Side-chain changes in a minibinder designed against Cys-tRNA(Pro)/Cys-tRNA(Cys) deacylase

Target, Cys-tRNA(Pro)/Cys-tRNA(Cys) deacylase: MAQGKGKTNAMRILDNNKINYTTHSYENNDGKIDGVAVAHKIEKDVNQVFKTLVTQGHSKEFYVFVIPVAEELDMKKASKIAGEKNIEMIHVKDINKVTGYIRGGCSPLGMKKIFKTFIQENALLFDTIVFSGGKIGSQIEMNPNDLKKAIECSFVDIIKTN

Starting minibinder, 82 residues: NELGRDVRAMLAGRGVRRIKNRLLAMPVSEVADQFNLEIGEVLARLLRRGSRDRRVSAEDRRYIAEAAEKVEAAVEEARRRQ

The site on the target comprised the helical residues E121, N122, L124, L125, N145 and K148, the strand residue F155, and the loop residues F126, D127, D157 and N162. It thus combined a hydrophobic patch with several charged and polar groups. All structures and all shifts in binding described here were computed, and none was checked by experiment.

The starting binder met this site mainly with helices 1 and 3. In helix 1, V7 and R8 lay against target L125, and R8 also contacted target F126 and hydrogen-bonded to the L125 backbone. Binder R5 and the backbone of N1 engaged target D127. In helix 3, I39, V42 and L46 together covered target E121, N122, L124 and L125, while E38, R45 and R49 formed salt bridges. Each candidate was made from the current lead, initially the starting design, and compared with it.

V42F gave a far poorer predicted binder. In helix 3, the valine had rested against target E121 and L124, whereas the phenylalanine candidate could not be placed reliably on the target. A small branched side chain suits a position where two surfaces approach closely, and the aromatic ring probably needed more room than was available.

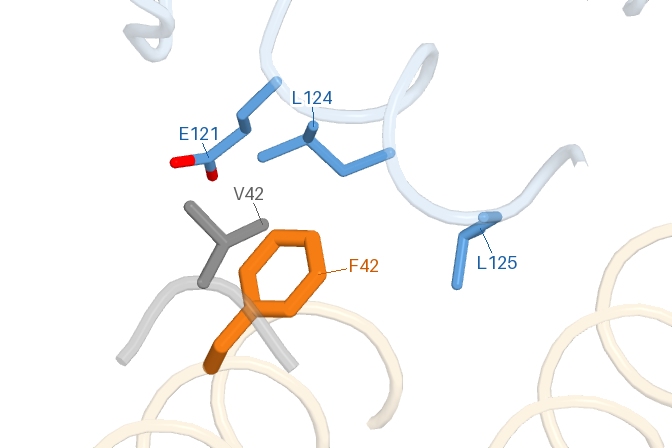
Binder change V42F beside target E121, L124 and L125, with the old side chain in gray, the new one in orange and target residues in blue. In every panel, a dashed line is a polar contact in that particular model; the discussion ignores those that don't recur across predictions.

The candidate combining V7T and L46E ranked far worse and yielded no dependable model of the complex. Binder V7 in helix 1 and L46 in helix 3 had both contacted target L125, with L46 also reaching N122. Both changes brought polar groups to a hydrophobic surface, and the glutamate added a negative charge near target E121. Either could have been responsible.

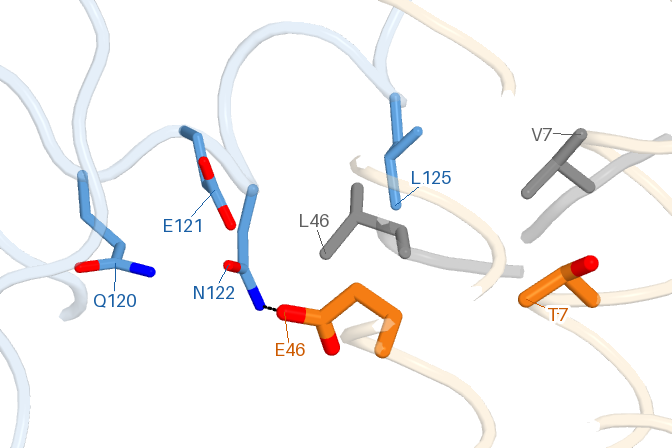
Binder changes L46E and V7T with target Q120, E121, N122 and L125.

L11Y, in helix 1, was expected to reduce affinity. The leucine had only grazed target L125, and the tyrosine made no lasting contact with the target, although binder E38 gained a contact with target L124. The larger, more polar ring may have fitted poorly at the edge of the patch, but these small differences did not clearly explain the result.

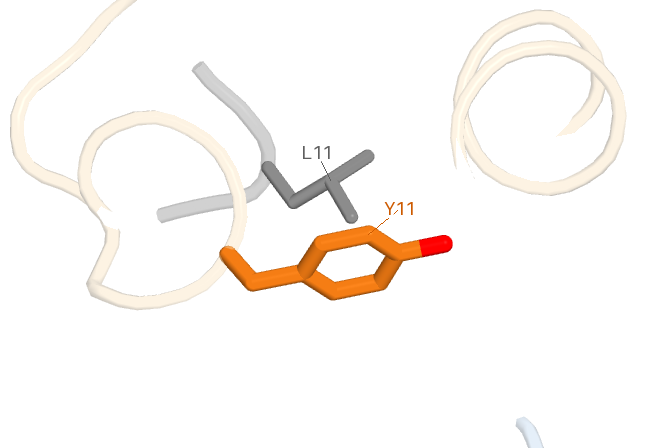
Binder change L11Y, with the earlier binder superimposed on the new pose and no target residue near enough to be drawn.

E38H scored below the current lead. The glutamate in helix 3 had formed a salt bridge with target K148, and with histidine the binding arrangement became uncertain. Histidine is mostly uncharged at neutral pH, so loss of the charge pairing was a likely cause.

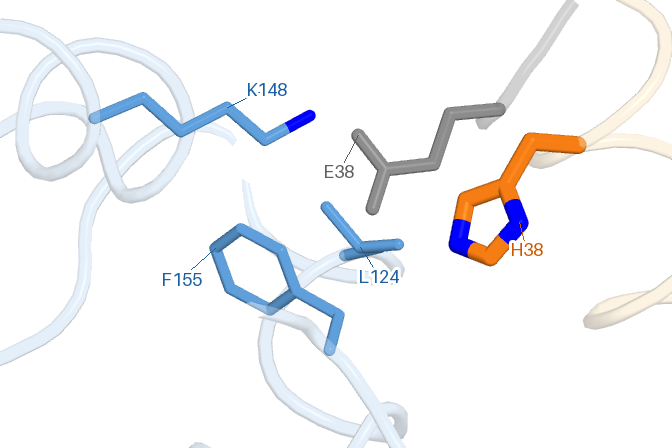
Binder change E38H with target L124, K148 and F155.

E38W, at the same position, was predicted to be severely damaging, and no reliable complex emerged. Tryptophan likewise offered no negative charge to target K148. Its bulk may have added to the penalty, despite the hydrophobic target residues L124 and F155 nearby.

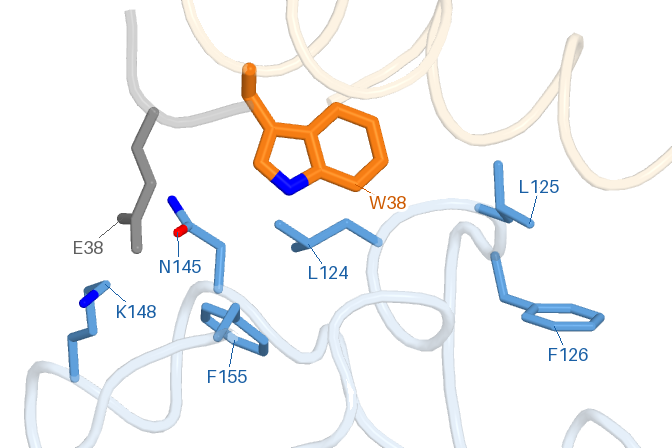
Binder change E38W, superimposed on the earlier design's pose, with target L124, L125, F126, N145, K148 and F155.

Together, R8Q, E38D and I39L were predicted to be tolerated, ranking about level with the current lead. Each new residue reproduced the contacts of the old one. Q8 kept the hydrogen bond to the backbone of target L125 and lay along L125 and F126, D38 paired with target K148, and L39 stayed against target L124. Elsewhere, binder V42 lost contact with target L124, and binder L46 with target N122. The largely conserved interactions were consistent with the neutral result, and the changes were not carried forward.

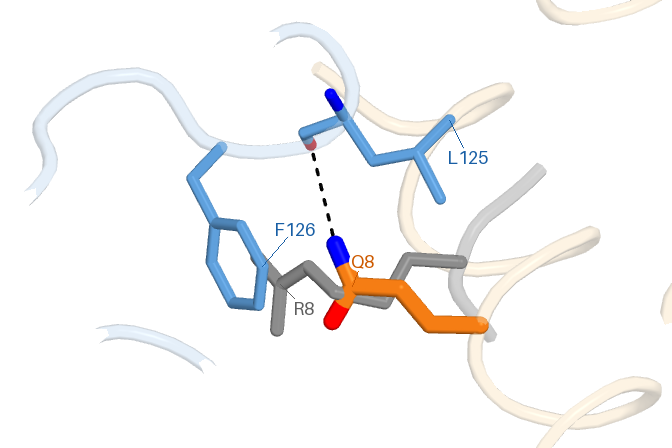
Binder change R8Q with target L125 and F126.

A candidate carrying V42L, L46F and R49E, all in helix 3, scored far below the current lead and had no well-defined position on the target. The first two changes enlarged side chains that had fitted against target E121 and L124, and N122 and L125, respectively. The third reversed the charge of an arginine that had bridged target E121 and D157. Crowding and repulsion were both plausible, but their contributions could not be separated.

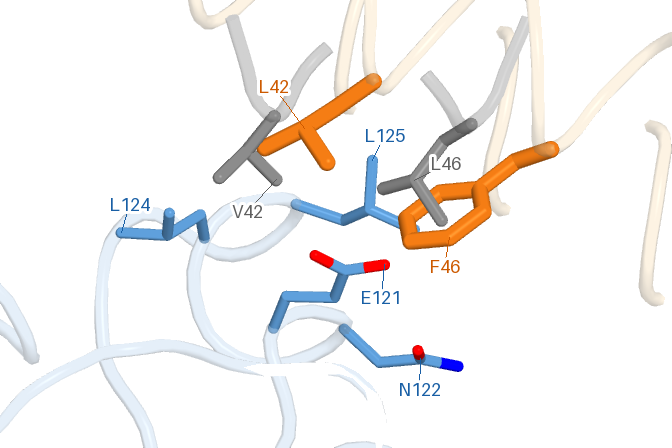
Binder changes L46F and V42L with target E121, N122, L124 and L125.

E38D alone ranked worse. The aspartate still formed the salt bridge with target K148, so the contacts did not account for the decline. Being one methylene shorter, it may have reached the lysine with less favorable geometry. Its companions in the earlier, neutral combination may have offset this cost.

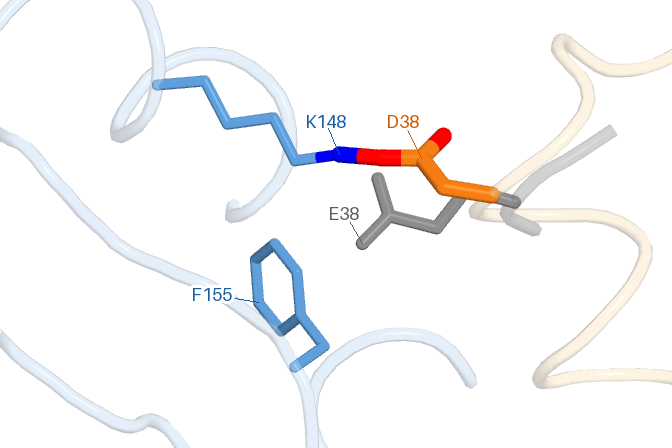
Binder change E38D with target K148 and F155.

G4L, V31L and F35Q together produced a better predicted binder. In helix 1, G4 had only skirted target L124 and L125, whereas the leucine settled against L125 and F126. Loop positions 31 and 35 made no persistent target contact before or after, and the salt bridge from binder R5 to target D127 was lost. The added hydrophobic contact was the most visible explanation, and leucine also favors a helix more than glycine does, but G4L was not tested alone. This candidate became the current lead.

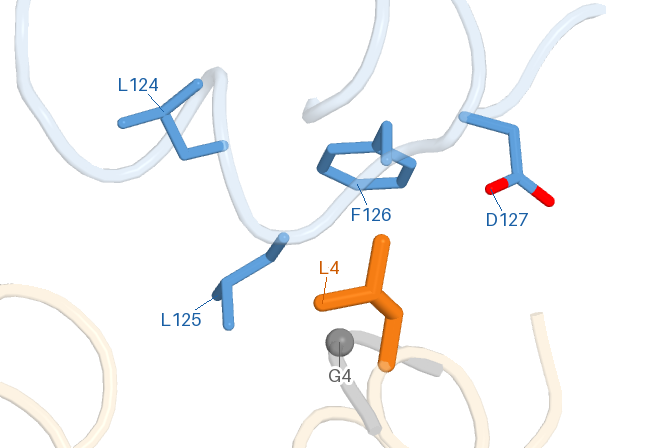
Binder change G4L with target L124, L125, F126 and D127.

R45K was expected to reduce affinity sharply. The arginine in helix 3 had formed a salt bridge with target E121, and the lysine candidate could not be positioned with confidence. Positive charge alone was apparently insufficient. Arginine reaches farther and can offer a carboxylate paired hydrogen bonds, either of which may have mattered here.

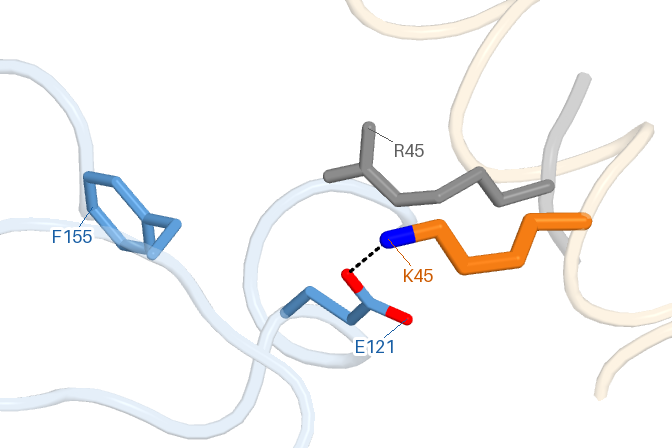
Binder change R45K with target E121 and F155.

The pairing of R8Q with L46Y ranked far worse. Y46 still lay against target N122 and L125, but the binder shifted, and Q8 lost the backbone hydrogen bond and only brushed target L125 and D127. Binder V42 moved from target L124 to L125, and the links from binder N1 to target D127 and from binder E38 to target K148 disappeared. Because Q8 had preserved its contacts in an earlier combination, displacement by the bulky tyrosine was the likelier cause, although this was not isolated.

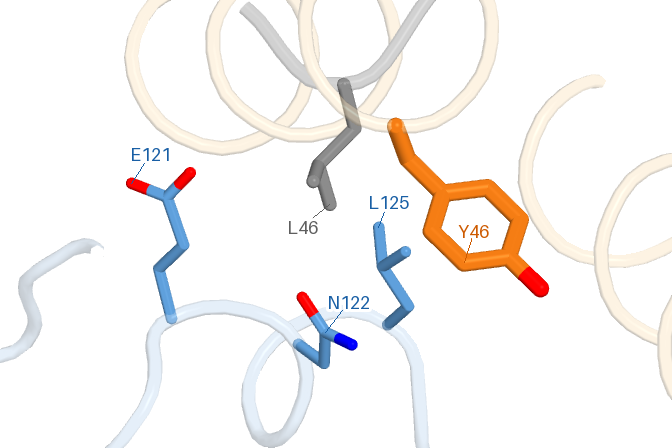
Binder change L46Y with target E121, N122 and L125.

I39R, in helix 3, was predicted to be advantageous. The isoleucine had rested on target L124, which the arginine touched only lightly, and binder V7 lost its contact with target L125. The contacts therefore did not explain the gain. A long-range attraction to the acidic residues of the site was one possibility. The change was kept, and this candidate became the current lead.

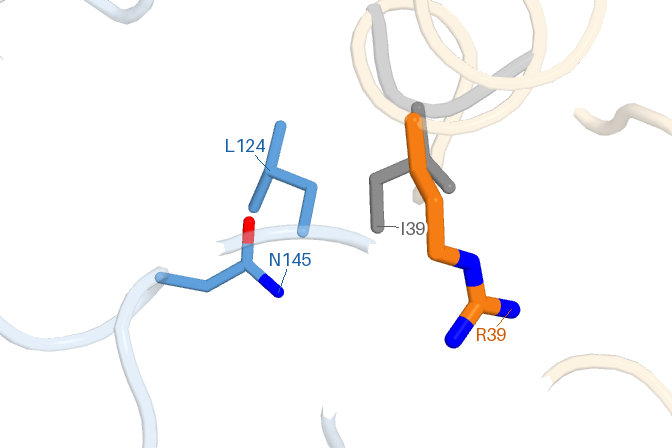
Binder change I39R with target L124 and N145.

With R18S and A78R, the design was a far poorer predicted binder, and its placement on the target was unresolved. Neither R18 in helix 2 nor A78 in helix 4 had been in steady contact with the target. An effect on the binder's own fold was possible, but the interface offered no explanation.

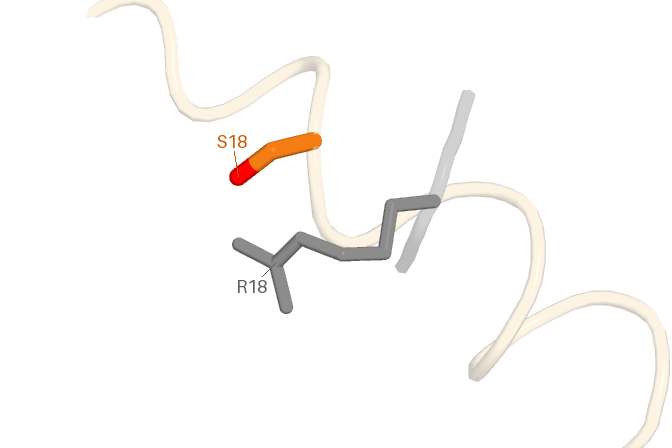
Binder change R18S, superimposed on the earlier design's pose, with no target residue near enough to be drawn.

R8H combined with E38D scored far below the current lead, giving no trustworthy complex. R8 had hydrogen-bonded to the backbone of target L125 and lain along L125 and F126, while E38 in this lead contacted target L124 as well as K148. The short, rigid histidine may have been unable to follow the path that arginine, and in one case glutamine, had taken. E38D had already been unfavorable alone, so both changes may have contributed.

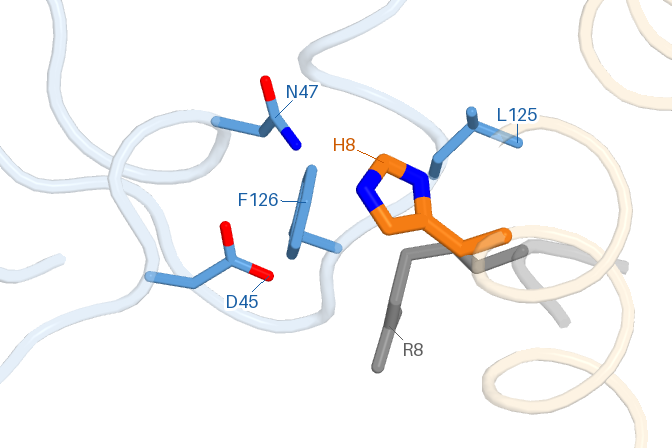
Binder change R8H, superimposed on the earlier design's pose, with target D45, N47, L125 and F126.

N21D, in helix 2, was predicted to be strongly damaging. Neither residue made sustained contact with the target, yet the interface rearranged. Binder R39 gained hydrogen bonds to the backbone of target L124 and F126 and a salt bridge with D127. Meanwhile, binder N1, R8 and L46 lost their respective hydrogen bond to target D127, side-chain contact with L125 and contact with N122. The new charge presumably acted indirectly, and the added polar interactions did not compensate.

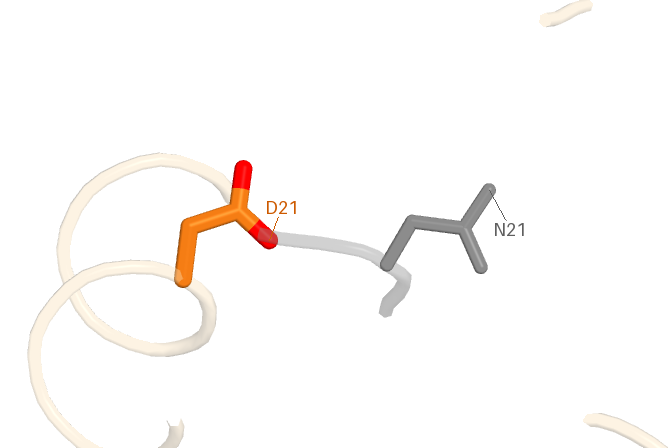
Binder change N21D, with the earlier binder superimposed on the new pose and no target residue near enough to be drawn.

G50R with R55K was expected to enhance affinity. Position 50 in helix 3 had no stable target contact with either residue, and loop position 55 remained in marginal contact with target N162. The only new interaction was between binder L11 and target L125. Replacing glycine may have steadied helix 3, but neither change was examined alone. Both were carried into the current lead.

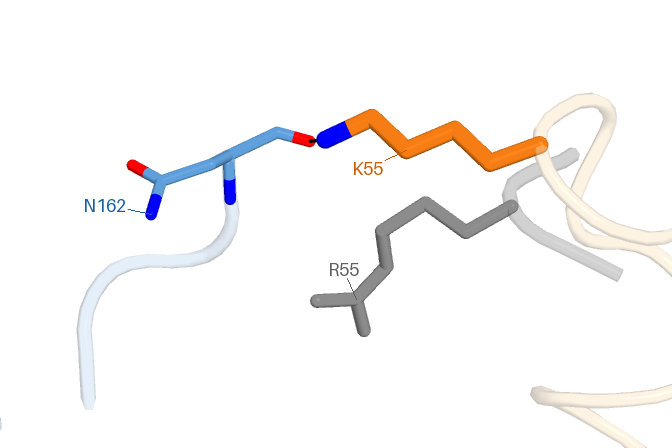
Binder change R55K with target N162.

L43P ranked far worse. The leucine in helix 3 had been at the fringe of target L125, and the proline pressed more closely against it. Binder E38 gained contact with target N145 but lost L124, where binder R39 now made contact and a backbone hydrogen bond. Binder L4 and L11 lost target D127 and L125, respectively. Proline lacks the amide hydrogen needed within a helix and probably distorted this central part of the interface.

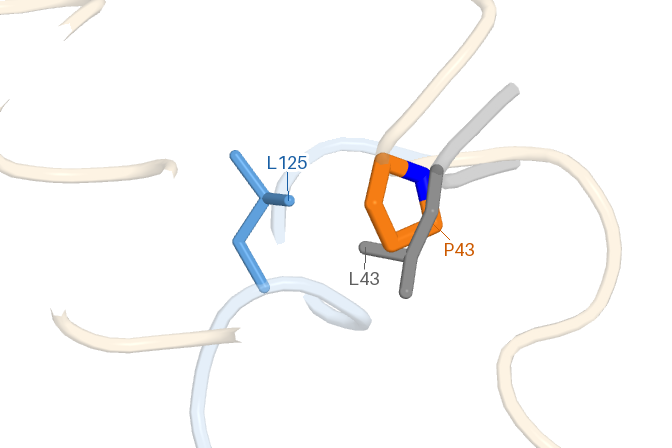
Binder change L43P with target L125.

The best design overall carried G4L, V31L, F35Q, I39R, G50R and R55K. It was a far better predicted binder than the starting design, and its interface was modelled with confidence.

Final minibinder: NELLRDVRAMLAGRGVRRIKNRLLAMPVSELADQQNLERGEVLARLLRRRSRDRKVSAEDRRYIAEAAEKVEAAVEEARRRQ

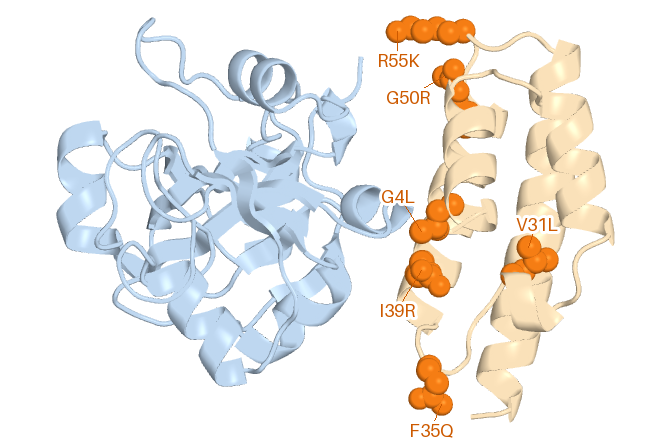
The final complex, with the target in pale blue, the binder in pale orange and side chains that differ from the start as orange spheres.

Overall, the predictions favored covering the hydrophobic patch at target L124, L125 and F126 with modestly sized aliphatic side chains: leucine at binder positions 4, 11 and 46, and valine at 42. They also favored a long hydrogen-bond donor at position 8, where arginine reached the backbone of target L125. Around the patch, the preferred partners were glutamate at 38 for target K148, with additional contact to L124 and F155, arginine at 45 for target E121, and arginine at 49 for target E121 and D157. The backbone of binder N1 and the loop residue N36 supplied hydrogen bonds to target D127 and N145, and position 39 did better as arginine than as isoleucine.

The predictions disfavored aromatic residues at binder positions 11, 38 and 42, proline within helix 3, and even the conservative changes E38D and R45K. Aromatic or acidic residues at 46 and charge reversal at 49 also appeared best avoided, although they were seen only in combinations. Positions outside the interface could not be assumed to be free, since changes there accompanied both predicted gains and large predicted losses.